# Minibinder design against a putative intracellular protease/amidase from Luteibacter

The target is a putative intracellular protease/amidase from Luteibacter, possibly a single domain of it.

Target sequence: MSTEWERGTVMRDAVYFLIFDGFADWQTALALYEIRRPCDWRVRVIAQTMTPVQSASGLRVTPDETLDALEPAHAALIVLPGGHAWERGRLDYAAHAAQRVHDAGGTVAASGSAMLATSHLAGGSRYVCAPEHGGLEFARGVIAALDLYEPGDRESWYRLFKHGHPATA

Starting minibinder: SEREELIEEVMREFGREAARLFREARELAERGGDESEERRRRLLAQAEDYLAAIVRLREILREEERRD

Folding the sequences together gives this model.
Amino acid sequence: MSTEWERGTVMRDAVYFLIFDGFADWQTALALYEIRRPCDWRVRVIAQTMTPVQSASGLRVTPDETLDALEPAHAALIVLPGGHAWERGRLDYAAHAAQRVHDAGGTVAASGSAMLATSHLAGGSRYVCAPEHGGLEFARGVIAALDLYEPGDRESWYRLFKHGHPATA
Amino acid sequence: SEREELIEEVMREFGREAARLFREARELAERGGDESEERRRRLLAQAEDYLAAIVRLREILREEERRD
């Protein structure tokens, strides 16, 4: 008789999006839109507590879950937006959660100052990064990491958002 | 390729250095004071330079993979 774990393989279908007071929502918005567009991913907004936070652009956001509910084995991706809380050293709990996701085989995507807490992952697999004003590049990295669009279509996607028209050839 | 592996190795080294600088800057933030704050800002600026280099190396690696 086979074991239940062999027939009940855990699906890596979750995308976690970290929020906190002052998170740079604008850095990650395009990536999150592209993640949700095909409706294939279970997107979960996560925070340290269930208390609503205010984004850098002034949006009030209520999390879906706290980090206590994070399941690293289910995570395809954890998205870490930038914000001053990283430089101030207030997000060790989030850095540890991202490390757990990475260790379990998921991808860590870090934007702007979130790179400060995750830079040790650079040069290795399953790490997406972009600078503070690189929201388009961040989305491009996430698209590749989650295998969104056919590979040939990703270049057309990029040129459309970069230049306002699809790739010509 | 050996070139891509070298680029990745440099990125790992820069990532470790940025992490070290960030940790030191956090320790200075706990102390406070004008001298500690000025040094903290310098350490963060240095860490950010390593991060910028990592981003550029990642672009180079992406271009190398596309050619392969």

All structures and outcomes here are computational predictions, and none comes from an assay.

Candidate 1 makes the edits R42E/R62Y in the binder's second helix. R42 has no steady target contact, while R62 forms a salt bridge with target E155 but lies against the like-charged target R140. Predicted binding after these edits is stronger than that of the starting design. Y62 packs on R140 and hydrogen-bonds to E155, and binder E59 gains a salt bridge to R140. E42 makes no steady contact either, so relief of the repulsion at 62 is the likelier cause. This candidate becomes the reference, the best design so far and the base for further edits.

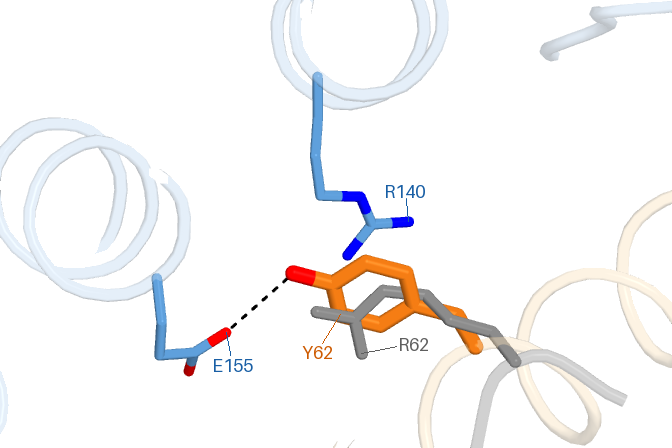
R62Y beside target R140 and E155, with the old side chain gray, the new one orange and target residues blue. Here and below, any dashes link polar atoms that lie close in one sampled model; the description keeps to bonds found in a majority of the models.

Candidate 2 is I54V/Y62A. In the second helix, I54 packs on target M115 and A122, and Y62 engages R140 and E155. Set against the reference, the variant's predicted binding is inferior. V54 no longer reaches M115, A62 has no steady contact, and the E59 salt bridge disappears. Despite new contacts elsewhere, both smaller side chains probably leave useful surface uncovered. The reference stays.

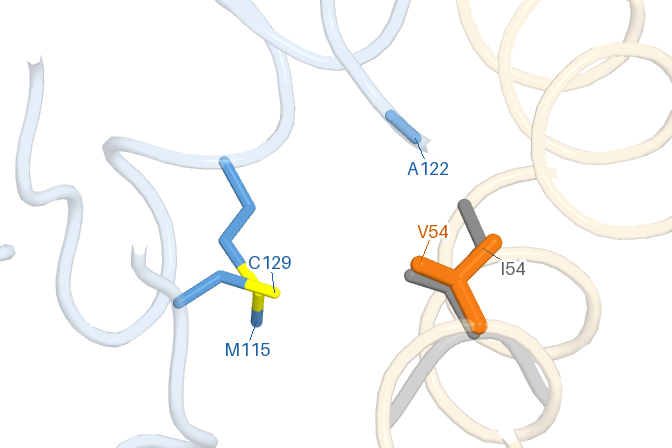
I54V with target M115, A122 and C129.

Candidate 3 is E8R/R26K, both in the first helix. E8 only grazes target G123, while R26 packs on target G89 and forms a salt bridge with D92. Versus the reference, this pair is predicted to bind better. R8 packs on G123 and hydrogen-bonds to the backbone of G123 and G124, and K26 keeps the arginine's contacts. The gain plausibly comes from R8, which can donate hydrogen bonds to this loop's carbonyls as glutamate cannot. Both edits carry forward into the new reference.

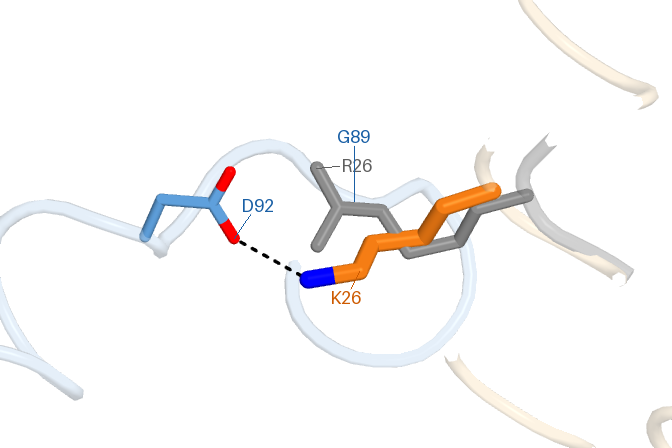
R26K with target G89 and D92.

Candidate 4 is F22Y/L51I. Binder F22 lies on target W86, L116 and A117, and L51, on the other helix, packs on M115 and L116. After these edits, the computed affinity is about the same. Y22 keeps the ring's packing and adds a hydrogen bond to the W86 backbone, while I51 retains both leucine contacts. The hydrophobic patch seems to accept close analogues, and the reference is unchanged.

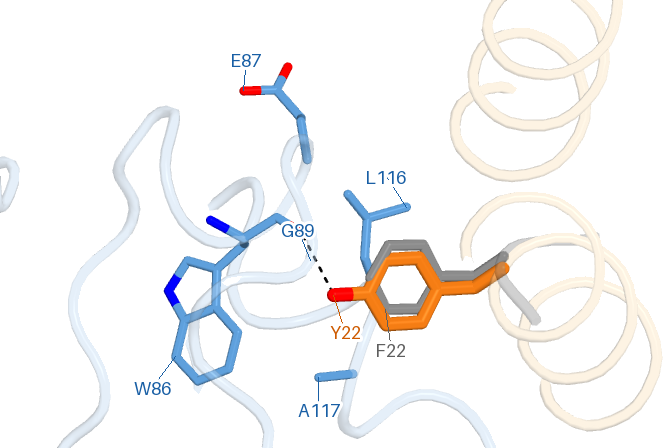
F22Y with target W86, E87, G89, L116 and A117.

Candidate 5 is K26R/R58N. Binder K26 pairs with target D92 and packs on G89, while R58 just brushes the target strand at C129. Modelled binding is essentially unchanged. R26 makes the same contacts and N58 remains marginal, though R8 loses its hydrogen bond to G123. Either basic residue appears to serve at 26, which supports R8 as the source of the earlier gain. Neither edit is kept.

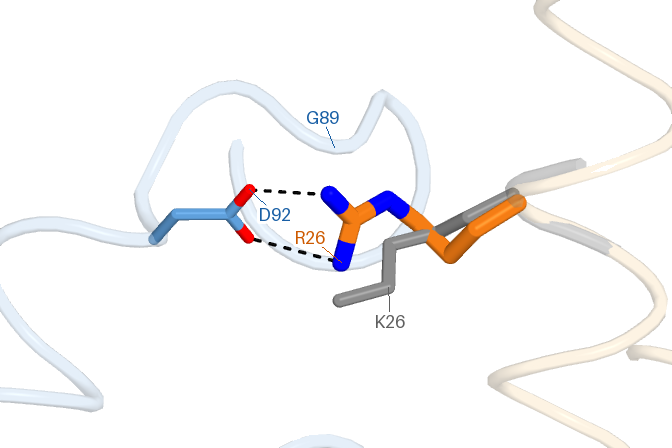
K26R with target G89 and D92.

Candidate 6 is M11Y/K26I. Binder M11 rests on the target loop at G123, and K26 supplies the charge opposite D92. Set against the reference, its predicted binding is far inferior. I26 still touches G89 but cannot form the salt bridge. Y11 spreads onto A122, while R8 loses its packing and hydrogen bond at G123. The lost charge and crowding at the loop could each be responsible, and both edits are dropped.

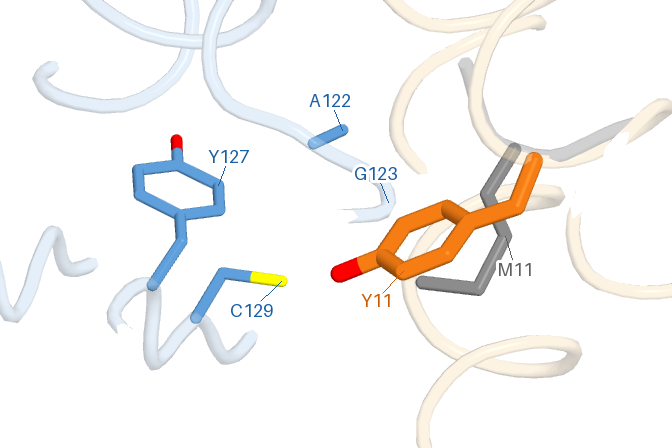
M11Y with target A122, G123, Y127 and C129.

Candidate 7 is R8H/A47S. Binder R8 holds the backbone of target G123 and G124, while A47 sits at the edge of L116. Versus the reference, it is expected to bind about equally well. H8 keeps the hydrogen bond to G123, S47 stays peripheral, and binder L44 gains contact with L116. A shorter donor may therefore suffice at 8. The reference stands.

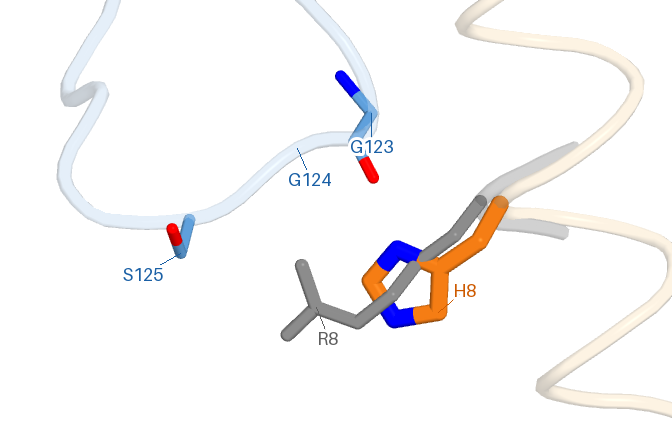
R8H with target G123, G124 and S125.

Candidate 8 is A47F/Y62F. Binder A47 has little contact with target L116. Y62 packs on R140, although its hydrogen bond to E155 is absent from the current reference. After these edits, predicted affinity is much lower. F47 packs on L116 and F62 stays on R140, but F22 loses W86 and A117, and K26 loses G89. The bulk at 47 may push the first helix out of place, though a cost from removing the tyrosine hydroxyl cannot be excluded. The pair is discarded.

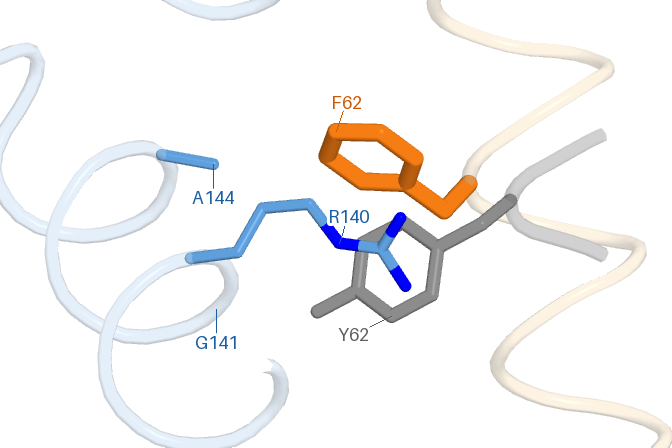
Y62F with target R140, G141 and A144.

Candidate 9 is R58H/E59Q. In the second helix, R58 skims target C129 and E59 forms a salt bridge with R140. Predicted binding after the pair is about the same. H58 packs on C129, and Q59 trades the salt bridge for contact with target E137. The bridge is apparently dispensable, or the new packing offsets its loss. The reference is retained.

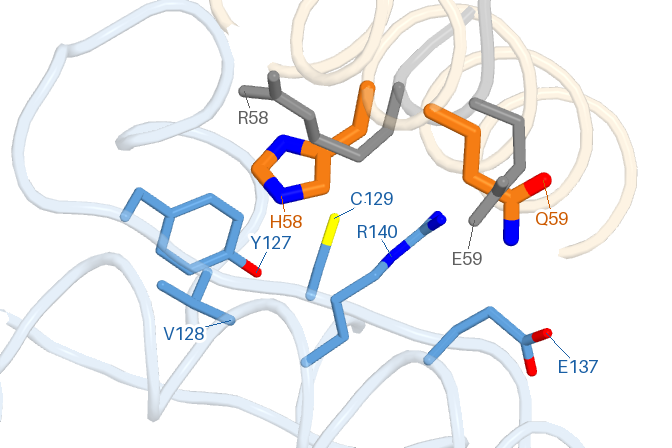
R58H/E59Q with target Y127, V128, C129, E137 and R140.

Candidate 10 is M11F/I54L. Binder M11 touches target G123, and I54 spans M115 and A122. Against the reference, the variant's modelled binding is far inferior. F11 extends onto A122 and R8 loses its hold on G123, just as with tyrosine at 11, suggesting that a ring here disturbs the fit against the loop. L54 also loses M115, so the cost may be shared. Neither edit carries forward.

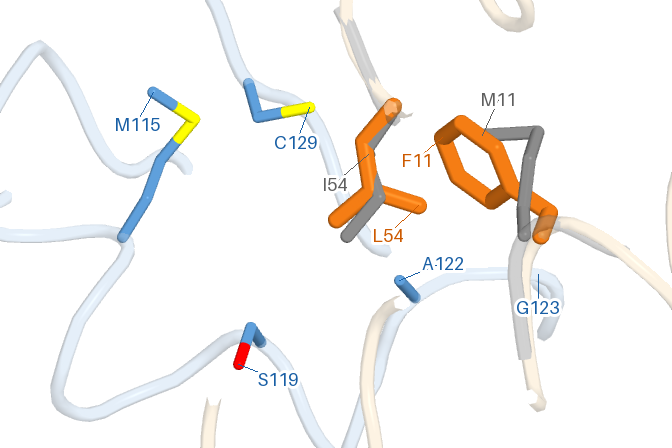
M11F/I54L with target M115, S119, A122, G123 and C129.

Candidate 11 is R12K/V55S. Binder R12 packs on target G123, and V55 on M115 and P131. Versus the reference, it is predicted to bind about as well. K12 preserves the loop contact, while S55 keeps P131 and gives up M115. Binder L51 and I54 still cover M115, which may explain the tolerance. The reference stays.

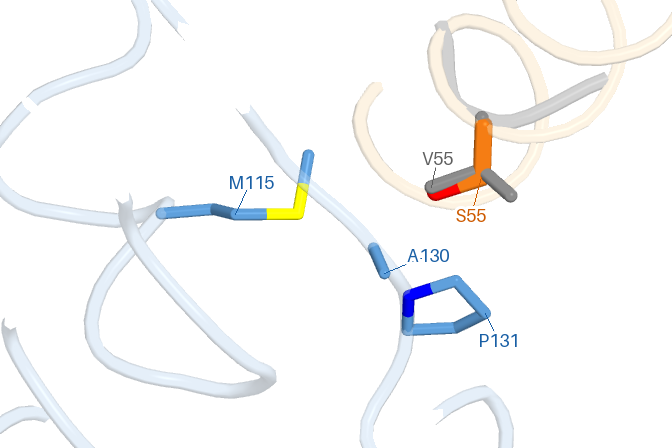
V55S with target M115, A130 and P131.

Candidate 12 is L44M/I54K. Binder L44 makes only a glancing contact with target E87, whereas I54 sits on M115 and A122. After these edits, the expected affinity is much lower. The complex cannot be placed reliably, so new contacts are unknown. Putting a charge against a nonpolar surface at 54 is the more likely problem. The variant is set aside.

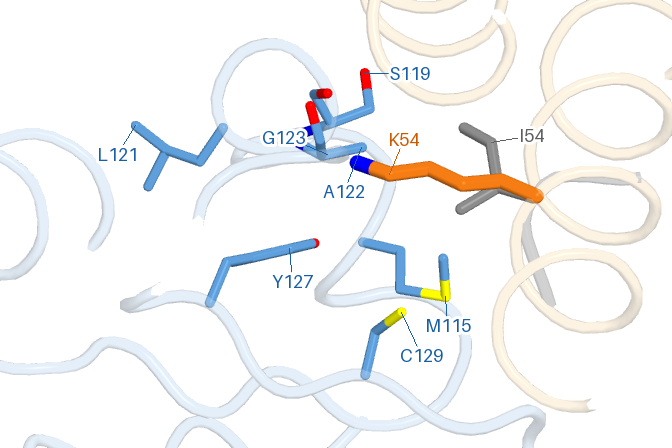
I54K laid onto the reference pose, with target M115, S119, L121, A122, G123, Y127 and C129.

Candidate 13 is M11W/F22I. In the first helix, M11 meets target G123 and F22 covers W86, L116 and A117. Predicted binding is far weaker, and no dependable binding geometry emerges. Tryptophan continues the poor showing of rings at 11, while isoleucine probably cannot cover the surface that F22 does. The effects cannot be separated, and the reference holds.

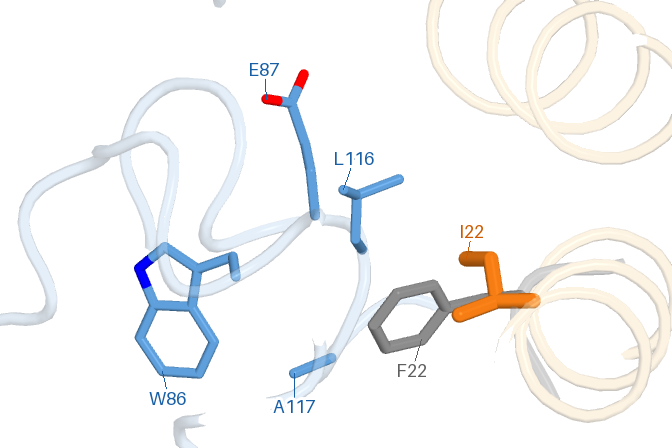
F22I with target W86, E87, L116 and A117.

Candidate 14 is G15Q/K26N. The backbone of binder G15 hydrogen-bonds to target S119, and K26 pairs with D92. Compared with the reference, computed binding is far inferior, and the binder's position is again uncertain. Glycine probably allows a close approach to S119 that glutamine would obstruct, and asparagine cannot supply the salt bridge. Both edits are dropped.

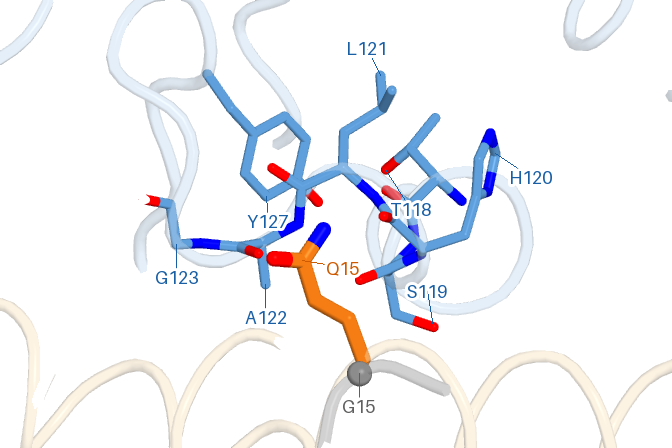
G15Q laid onto the reference pose, with target T118, S119, H120, L121, A122, G123 and Y127.

Candidate 15 is F22D/K26Y. These binder residues, a helical turn apart, cover the target's W86/L116/A117 patch and G89/D92 respectively. Versus the reference, the variant is predicted to bind much worse. D22 touches only L116, and Y26 only G89. A carboxylate on a hydrophobic patch and the missing salt bridge probably both contribute. The reference is unchanged.

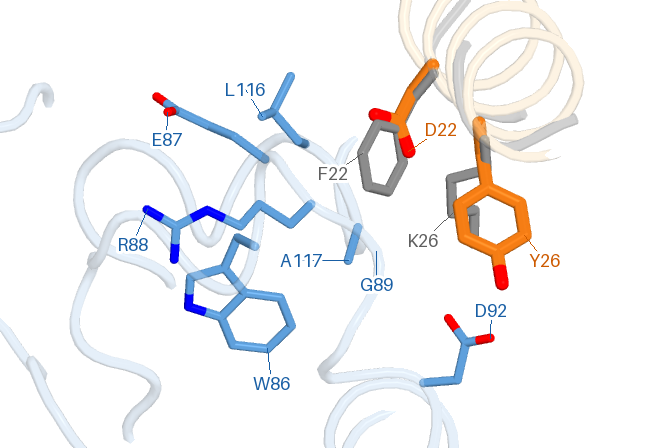
F22D/K26Y with target W86, E87, R88, G89, D92, L116 and A117.

Candidate 16 is R12I/F22L. Binder R12 lies against target G123, and F22 against W86, L116 and A117. After these edits, modelled affinity is much lower. I12 keeps its contact, but L22 reaches only L116, and packing is lost between R8 and G123 and between K26 and G89. Hydrophobicity alone seems insufficient at 22, although I12 may share the blame. Neither edit is kept.

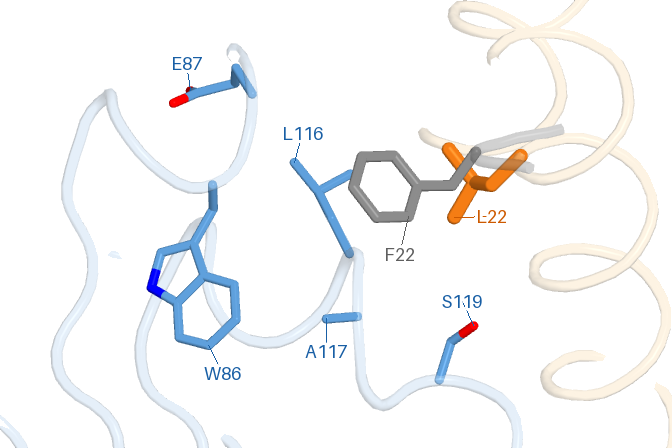
F22L with target W86, E87, L116, A117 and S119.

Candidate 17 is R12Y/L51Q. Binder R12 packs on target G123, and L51 on M115 and L116. Predicted binding after the pair is far weaker. Y12 only skirts target H120, A122 and G123. Q51 keeps its packing and hydrogen-bonds to S119 and the M115 backbone, but binder G15 and A19 lose their backbone bonds to S119. Glutamine may compete with the first helix for that serine, so its new bonds need not be a net gain. The reference stays.

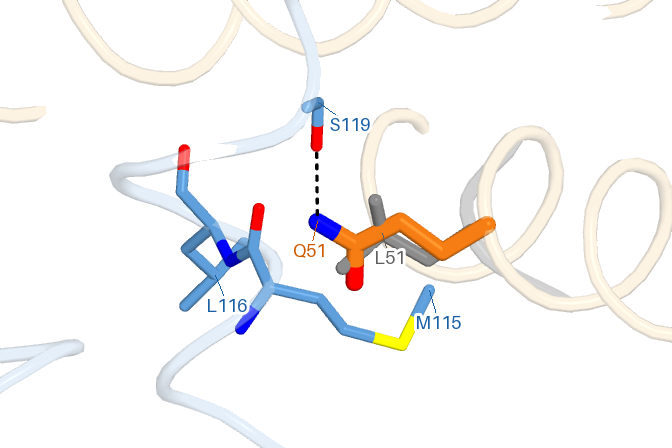
L51Q with target M115, L116 and S119.

Candidate 18 is L51V/E59T. Binder L51 bridges target M115 and L116, and E59 pairs with R140. Set against the reference, its predicted binding is inferior. V51 falls short of L116, T59 has no steady contact, and R8 loses its hydrogen bond to G123. Since I51 and Q59 were tolerated in earlier candidates, insufficient reach is a plausible cause at either position. The pair is not adopted.

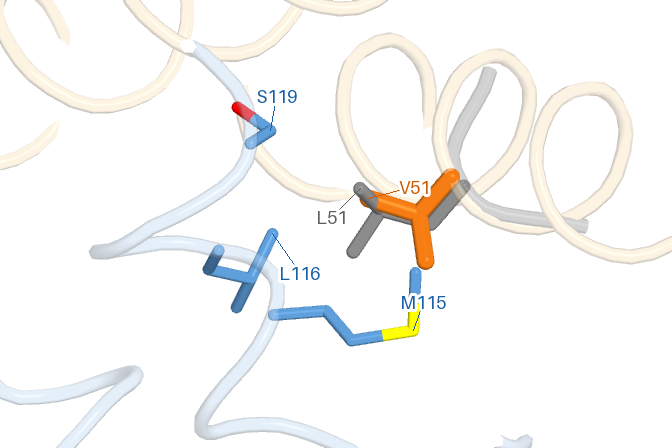
L51V with target M115, L116 and S119.

The best design is candidate 3, which carries E8R/R26K/R42E/R62Y. It has a confidently modelled interface and is predicted to bind better than the start.

Final sequence: SEREELIREVMREFGREAARLFREAKELAERGGDESEERRRELLAQAEDYLAAIVRLREILYEEERRD

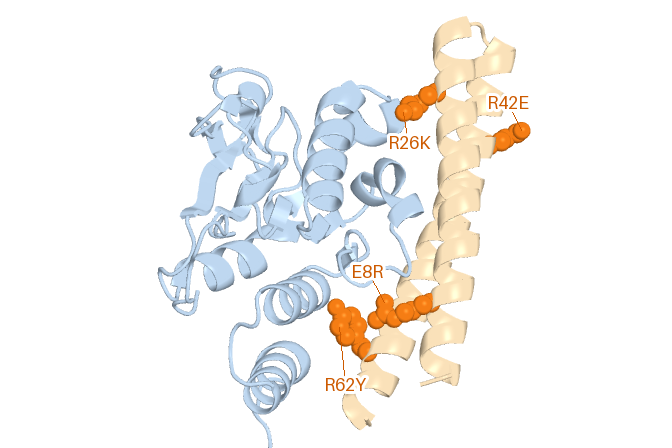
The final complex, with the target pale blue, the binder pale orange and side chains that differ from the start as orange spheres.

Because every candidate changes two residues, the preferences at single positions are inferences. At the hydrophobic centre, the predictions favor phenylalanine or tyrosine at binder position 22 over target W86, L116 and A117, leucine or isoleucine at 51 on M115 and L116, and isoleucine at 54 between M115 and A122. Along the first helix they favor glycine at 15 beside target S119, and lysine or arginine at 26 opposite D92. The target's G123 loop is best matched by a donor such as arginine or histidine at 8, methionine at 11, and arginine or lysine at 12. Near target R140, tyrosine is favored at 62, with glutamate or glutamine at 59. Positions 55 and 58 appear more forgiving.

The predictions argue against rings at 11, bulk at 15 or 47, a non-aromatic residue at 22, loss of the positive charge at 26, and shorter, polar or charged replacements at 51 and 54. They also disfavor a positive charge at 62 beside R140, and new hydrogen bonds to S119 that come at the expense of the binder's backbone contacts there.